Interviewer: A phenylalanine on a target helix, surrounded by binder side chains, marks this site on a metal-dependent transcriptional regulator from Eubacteriales.

The target sequence is: MLQKGADFIFKTQKAYDLERTNTITFAMEDYIEMIYRTNKENIKITELAKLLNIKSSSVSKMIEKLKDLNLVEKEKYGEINLTYDGKNLGNYLLKRHNILCKFFNKINNKNNLYLVEQIEHFFDKETIESIEKFLKRMEEKND

The starting 65-residue minibinder is: MRFAKELSEEQFEAIFELLDAFADEGDVELIEKFLTVLDRIANSNNKDALRKAIKKFQKLLKKLQ

Here is the predicted structure of the unmutated complex.
């Protein structure tokens, strides 16, 4: 009886802590990757809204969240740039995208762009690095 | 809004052929990481085909251990 109560309390606290530390959402990743792909400095909120096909008000709200995370900064006239950390994240997200495209292309020999965009968020960094290493080894052995 | 997408049965089979190659190489850590990703996708999308695939692959992993 006593051990059951302690186990339940411990599980509940751990789940709560994980939710509180879930800092970067899938939507945030899509924003950072899109900004990085533009390879532009001083991007306007209206331009980003067009690229993402959403309302400027939604973009503005998300940019404030990304600024609070130190992933973007606003310039003198309200234009947006990636910070150092934002650029590093964007670089990784693009690398993740490309590695997964290679992975699925090897599976079905087709363009899997939209599939990769749907599922890439579920892959952590260590898994992506392992996939890259495996793909290199497999290509060497099979051909 | 681009979040949810379905994998075809052919894509699941192709994934398992590649995972069998993982098993042949003996990379247990990658296999376990990939299973975790597949489980996350299955839980978010309630896909029976993916759950069957996970069970089949878990059996293969057990043979390697």
């Amino acid at each position: 009886m006593l051990q059951k109560g302690a186990d339940f309390i411990f599980k509940t606290q751990k789940a709560y802590d994980l939710e509180r530390t879930n800092t970067i959402t899938f939507a945030m990743e899509d924003y950072i990757e899109m900004i990085y792909r533009t390879n532009k400095e001083n991007i306007k909120i209206t331009e980003l809204a067009k690229l993402l096909n959403i309302k400027s008000s939604s973009v503005s709200k998300m940019i404030e969240k990304l600024k609070d995370l130190n992933l973007v900064e606003k310039e003198k006239y309200g234009e947006i740039n990636l910070t150092y950390d934002g650029k590093n994240l964007g670089n990784y997200l693009l690398k993740r995208h490309n590695i997964l495209c290679k992975f699925f292309n090897k599976i079905n020999n087709k363009n899997n762009l939209y599939l990769v965009e749907q599922i890439e968020h579920f892959f952590d960094k260590e898994t992506i690095e392992s996939i890259e290493k495996f793909l290199k080894r497999m290509e060497e052995k099979n051909d | 809004m681009r979040f949810a997408k379905e994998l075809s049965e052919e894509q699941f089979e192709a994934i398992f052929e590649l995972l069998d190659a993982f098993a042949d190489e003996g990379d247990v850590e990658l296999i376990e990481k990939f299973l975790t990703v597949l489980d996350r996708i299955a839980n978010s999308n309630n896909k029976d085909a993916l759950r069957k695939a996970i069970k089949k692959f878990q059996k293969l992993l057990k043979k390697l251990q």

How do they meet?

Designer: That phenylalanine is target F122, touched by the binder's opening loop and helix 2. Binder helix 1 lies against target F103, I107 and F134. All structures and binding effects here are computed, and would need confirming by experiment.

Interviewer: Would F3K, L7W and S44M make a stronger or weaker candidate than the parent, our best design so far?

Designer: Weaker, by prediction. Binder F3, in the opening loop, and S44, on helix 2, both rest against target F122, while loop residue L7 grazes target L115. Disturbing the packing around F122 may hurt, but the candidate has no reliable pose to confirm it.

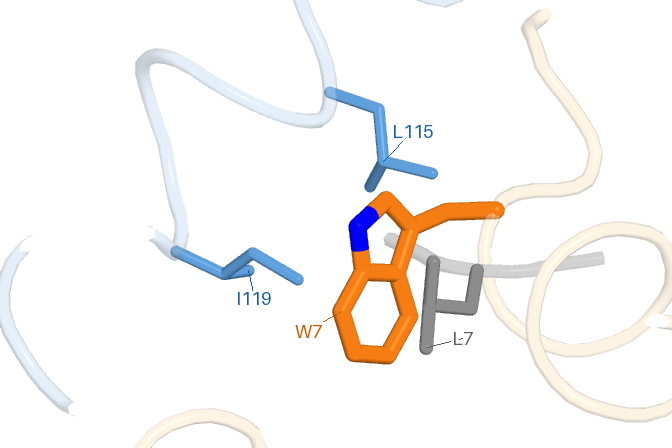
L7W overlaid on the parent's pose near target L115 and I119, with the old side chain gray, the new orange and target residues blue. Here and below, any dashes link polar atoms that lie close in one sampled model; the discussion ignores those that don't recur across predictions.

Interviewer: Is the effect of F22M with F34S positive, negative or null?

Designer: Strongly negative, as modelled. Binder F22 on helix 1 meets target F103 and F134, and F34 on helix 2 meets target F123. The new contacts are uncertain, but losing both rings, one to a small polar serine, probably strips away hydrophobic packing.

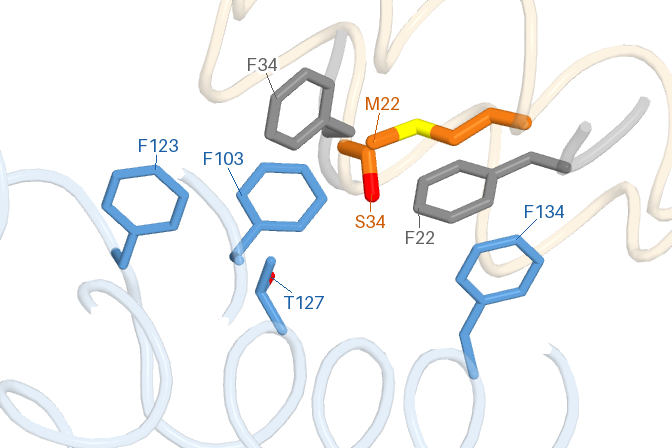
F22M and F34S overlaid on the parent's pose, with target F103, F123 and F134.

Interviewer: What do F34Y and V37P do to affinity?

Designer: They lower predicted affinity sharply. Both parent residues touch target F123, and V37 also touches F122. No dependable pose emerges. Proline may distort helix 2, and tyrosine may bring a hydroxyl into an oily patch.

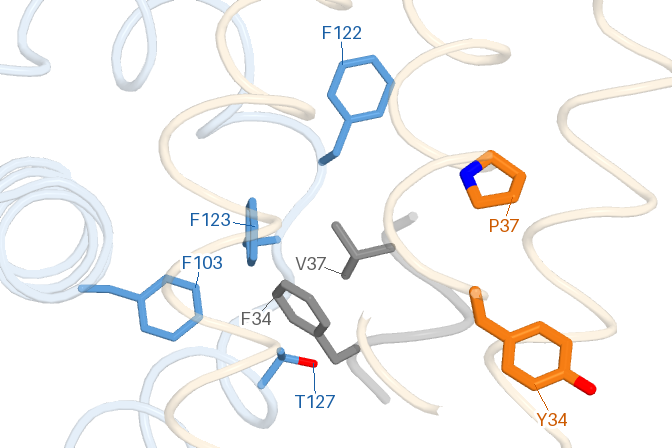
V37P and F34Y overlaid on the parent's pose, with target F103, F122 and F123.

Interviewer: Which way do F3L and Q11R shift affinity?

Designer: Neither way, by prediction, so the parent stays. Binder position 3 trades target F122 for D30. On helix 1, Q11 only brushes target L115, whereas R11 lies against Y114 and L115 and hydrogen-bonds to Q118. Binder R2 loses its salt bridge while R40 gains one, so gains and losses may cancel.

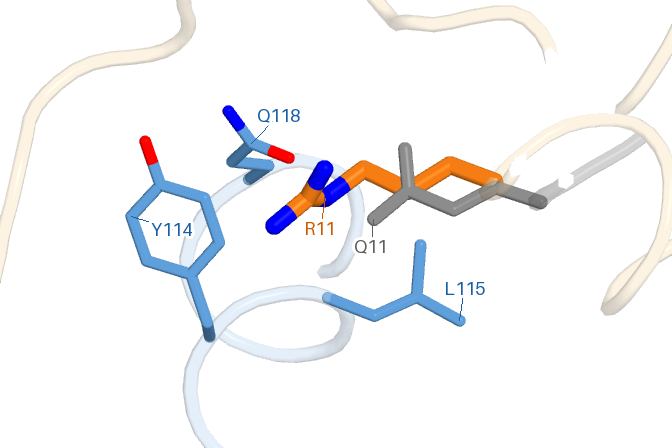
Q11R near target Y114, L115 and Q118, with the parent overlaid on the new pose.

Interviewer: Do R2A, E25L and A49D damage binding?

Designer: They don't; predicted binding improves, and this becomes the parent. Binder A2 gives up the loop's salt bridge to target E117. On helix 1, L25 loses the bridge to target K141 but stays against F134, whose ring may prefer leucine to glutamate. Position 49, on helix 3, makes no lasting contact either way. No single edit can take the credit.

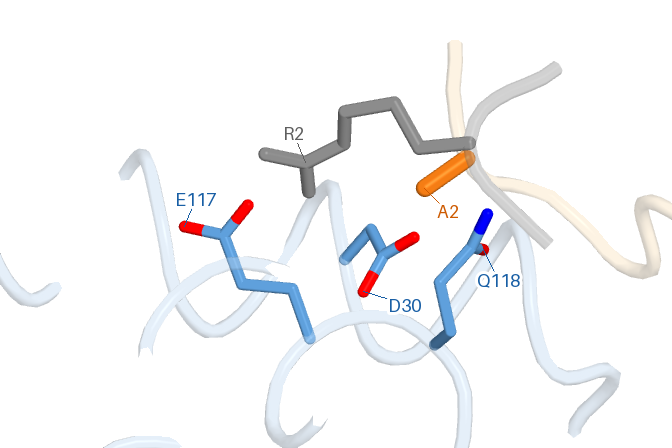
R2A with target D30, E117 and Q118.

Interviewer: Would D27F make a stronger or weaker candidate?

Designer: Much weaker, as computed. Binder D27, in the loop between helices 1 and 2, forms a salt bridge with target R137. Phenylalanine instead settles on target F134, which binder L25 stops touching. It apparently sacrifices a charge pair only to displace a neighbour.

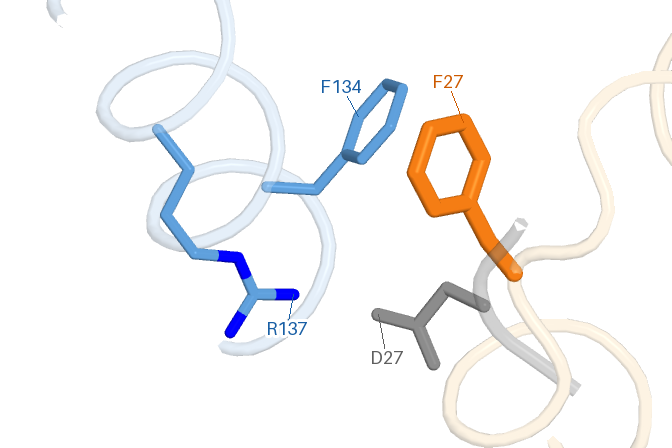
D27F with target F134 and R137.

Interviewer: Is L25A with R40Q positive, negative or null?

Designer: Strongly negative in the prediction. Binder R40, on helix 2, hydrogen-bonds to the backbone of target F122 and pairs with D124. Glutamine lacks that charge, and alanine at 25 has less reach toward target F134. Either could matter, though the candidate cannot be placed reliably.

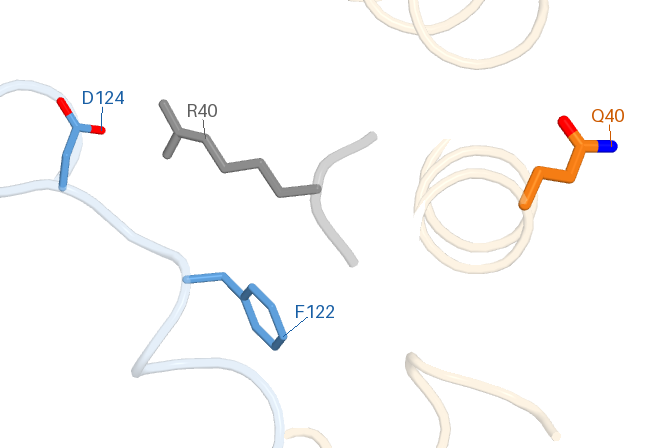
R40Q overlaid on the parent's pose, with target F122 and D124.

Interviewer: What do K5S, E17Y and D27Y do to affinity?

Designer: They are expected to lower it greatly. Binder K5 only skims target Q118, but E17 on helix 1 and D27 pair with target K110 and R137. Tyrosines cannot form those salt bridges, a plausible cause, although the new pose is unresolved.

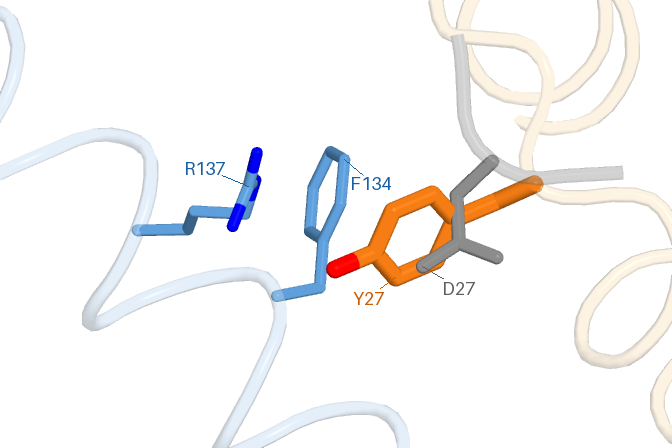
D27Y with target F134 and R137.

Interviewer: Predict the direction for A14W with I41V.

Designer: Downward; modelled affinity drops. On helix 1, W14 makes fuller contact with target L115 than alanine does. On helix 2, the shorter V41 still reaches target I119 and F122. Binder F3 loses target D30, but these contacts don't clearly explain the decline.

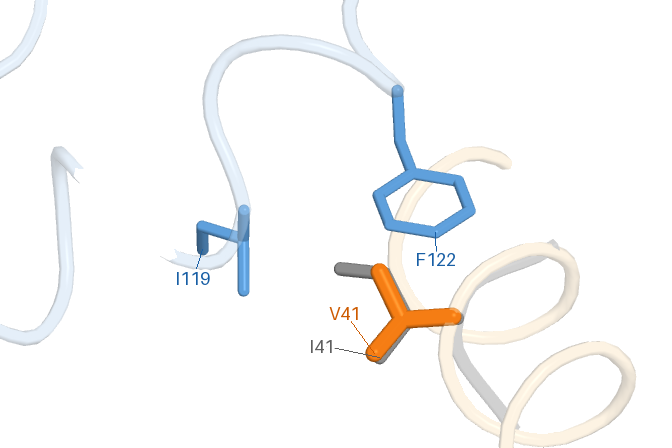
I41V with target I119 and F122.

Interviewer: Do K5Q and A14T damage binding?

Designer: They don't; computed binding improves, and both edits carry forward. Binder loop position 5 loses its faint touch on target Q118, while T14 sits against target L115, which alanine hardly reaches. A modestly larger side chain may fill that gap, though neither edit is isolated.

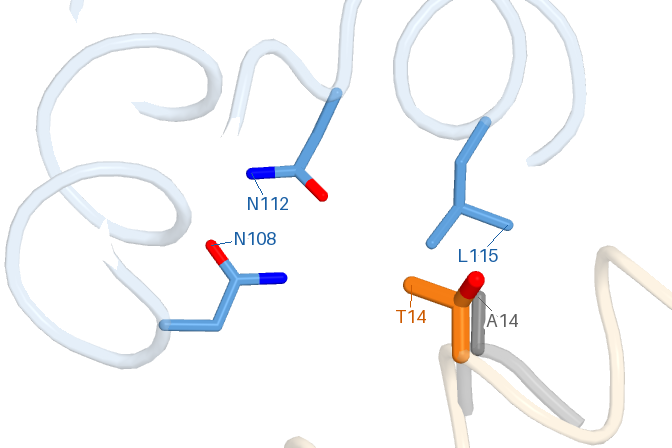
A14T with target N108, N112 and L115.

Interviewer: Would K33R make a stronger or weaker candidate?

Designer: Neither; it is predicted to be equivalent, so lysine stays. Both side chains reach from helix 2 to pair with target E126 and touch T127. Arginine turns packing against target S130 into a hydrogen bond, apparently an even trade.

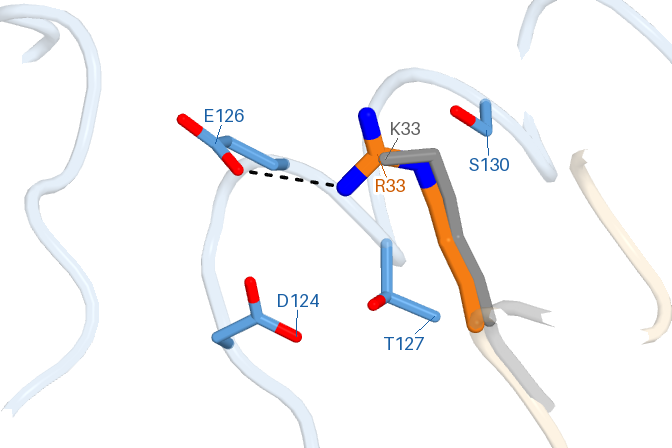
K33R with target E126, T127 and S130.

Interviewer: Are F22M, L30A and V37I together positive, negative or null?

Designer: Strongly negative, by prediction. Binder L30, on helix 2, nestles among target F103, S130, I131 and F134, so alanine could leave a cavity. But the edits also alter F22, against target F103 and I107, and V37, against target F122 and F123. No trustworthy pose separates their effects.

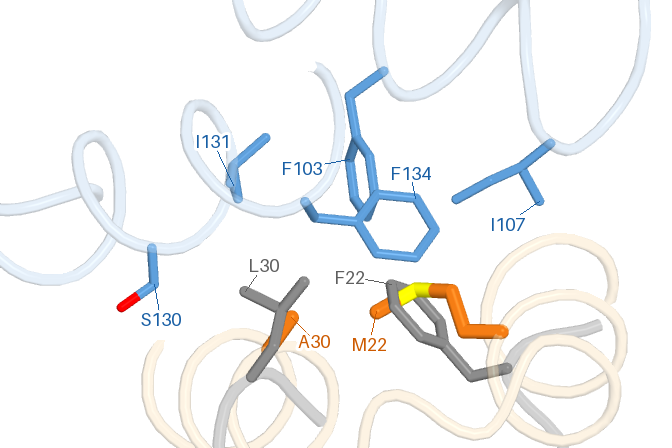
L30A and F22M with target F103, I107, I131 and F134.

Interviewer: What does F34L do to affinity?

Designer: It raises predicted affinity greatly, giving a new parent. Binder F34 lies against target F104 and F123, whereas L34 meets F103 and I131. Binder F22 and L30 leave target F103, and binder L25 gains target I107. The smaller, still hydrophobic leucine seems to let the helices seat better.

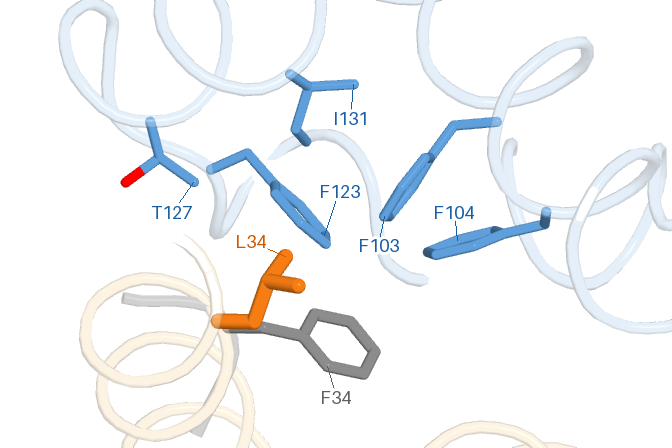
F34L with target F103, F104, F123 and I131.

Interviewer: Which way do D27E and K33R shift affinity?

Designer: Neither; modelled affinity holds steady, and the parent stays. Binder E27 keeps the bridge to target R137 and adds contact with F134. R33 keeps target T127 and adds a hydrogen bond to S130. Both preserve charge, perhaps explaining why little changes.

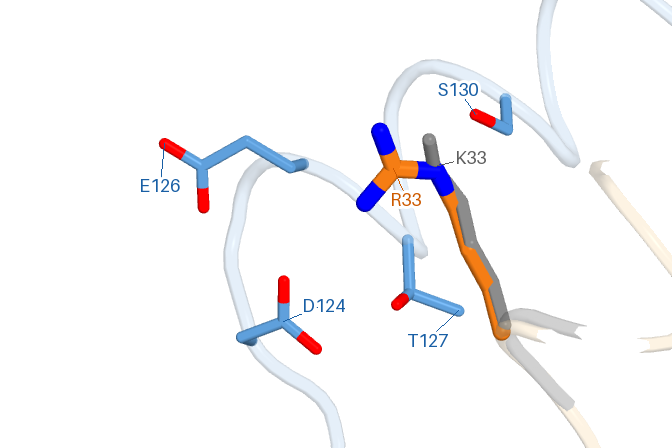
K33R with target D124, E126, T127 and S130.

Interviewer: Do K33E and R40L damage binding?

Designer: They do; predicted binding suffers badly. Binder K33 rests on target T127, and glutamate there might repel nearby E126. Leucine cannot reproduce the hydrogen bond from R40's side chain to the target F122 backbone. Both remain inferences, since the candidate's placement is uncertain.

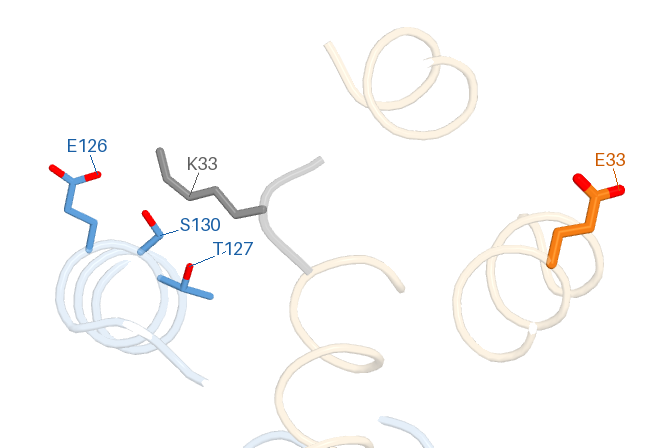
K33E overlaid on the parent's pose, with target E126, T127 and S130.

Interviewer: Would A21I with D27E make a stronger or weaker candidate?

Designer: Much weaker, as computed. On helix 1, I21 presses on target I107, which alanine only grazes, and E27 keeps target R137 while adding F134. Binder F22 gains target F103 and F134, but binder F3 loses target A27, D30 and Y31. D27E is tolerated alongside K33R, so bulk at 21 may be shifting the binder, though that edit is never isolated.

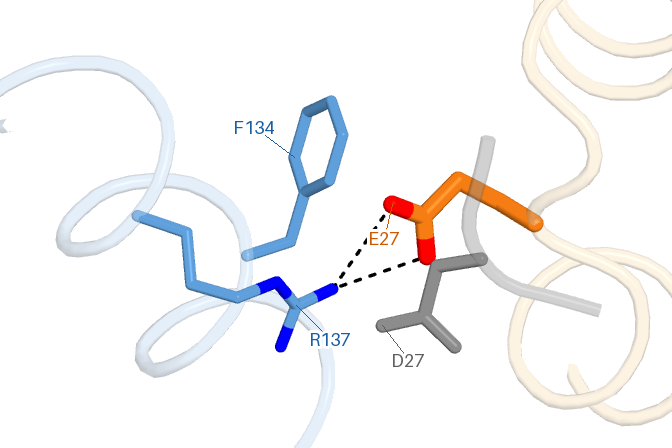
D27E with target F134 and R137.

Interviewer: Which design is best overall?

Designer: The one carrying R2A, K5Q, A14T, E25L, F34L and A49D, with a confidently modelled interface and far better predicted binding than the start.

Its sequence is: MAFAQELSEEQFETIFELLDAFADLGDVELIEKLLTVLDRIANSNNKDDLRKAIKKFQKLLKKLQ

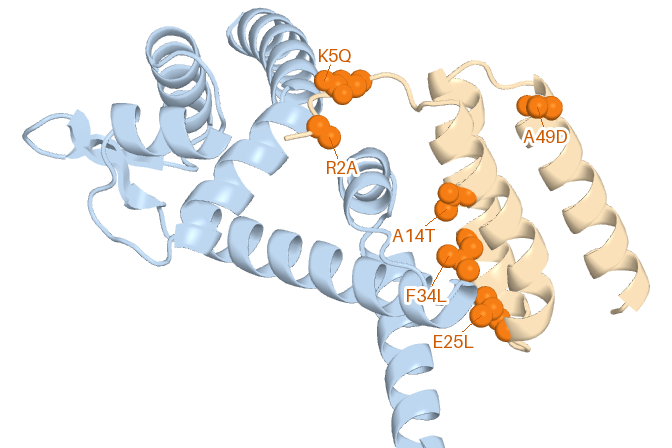
The final complex, with the target pale blue, the binder pale orange and side chains differing from the start as orange spheres.

Interviewer: What does this target want from a binder?

Designer: The predictions favor a fitted hydrophobic face. Binder L18, F22, L25, L30 and L34 cover the target patch around F103, I107, I131 and F134, with leucine preferred to phenylalanine at 34. Binder V37 and I41 cover target F122, T14 meets target L115, and F3 lies against target A27, D30 and Y31.

Around that face, they favor acids at binder 17 and 27, facing target K110 and R137, a positive residue at 33, and arginine at 40 for the target backbone. They disfavor an aromatic at 27. Combined edits also caution against shrinking the hydrophobic side chains to alanine or serine, putting proline in helix 2, or adding bulk at 21.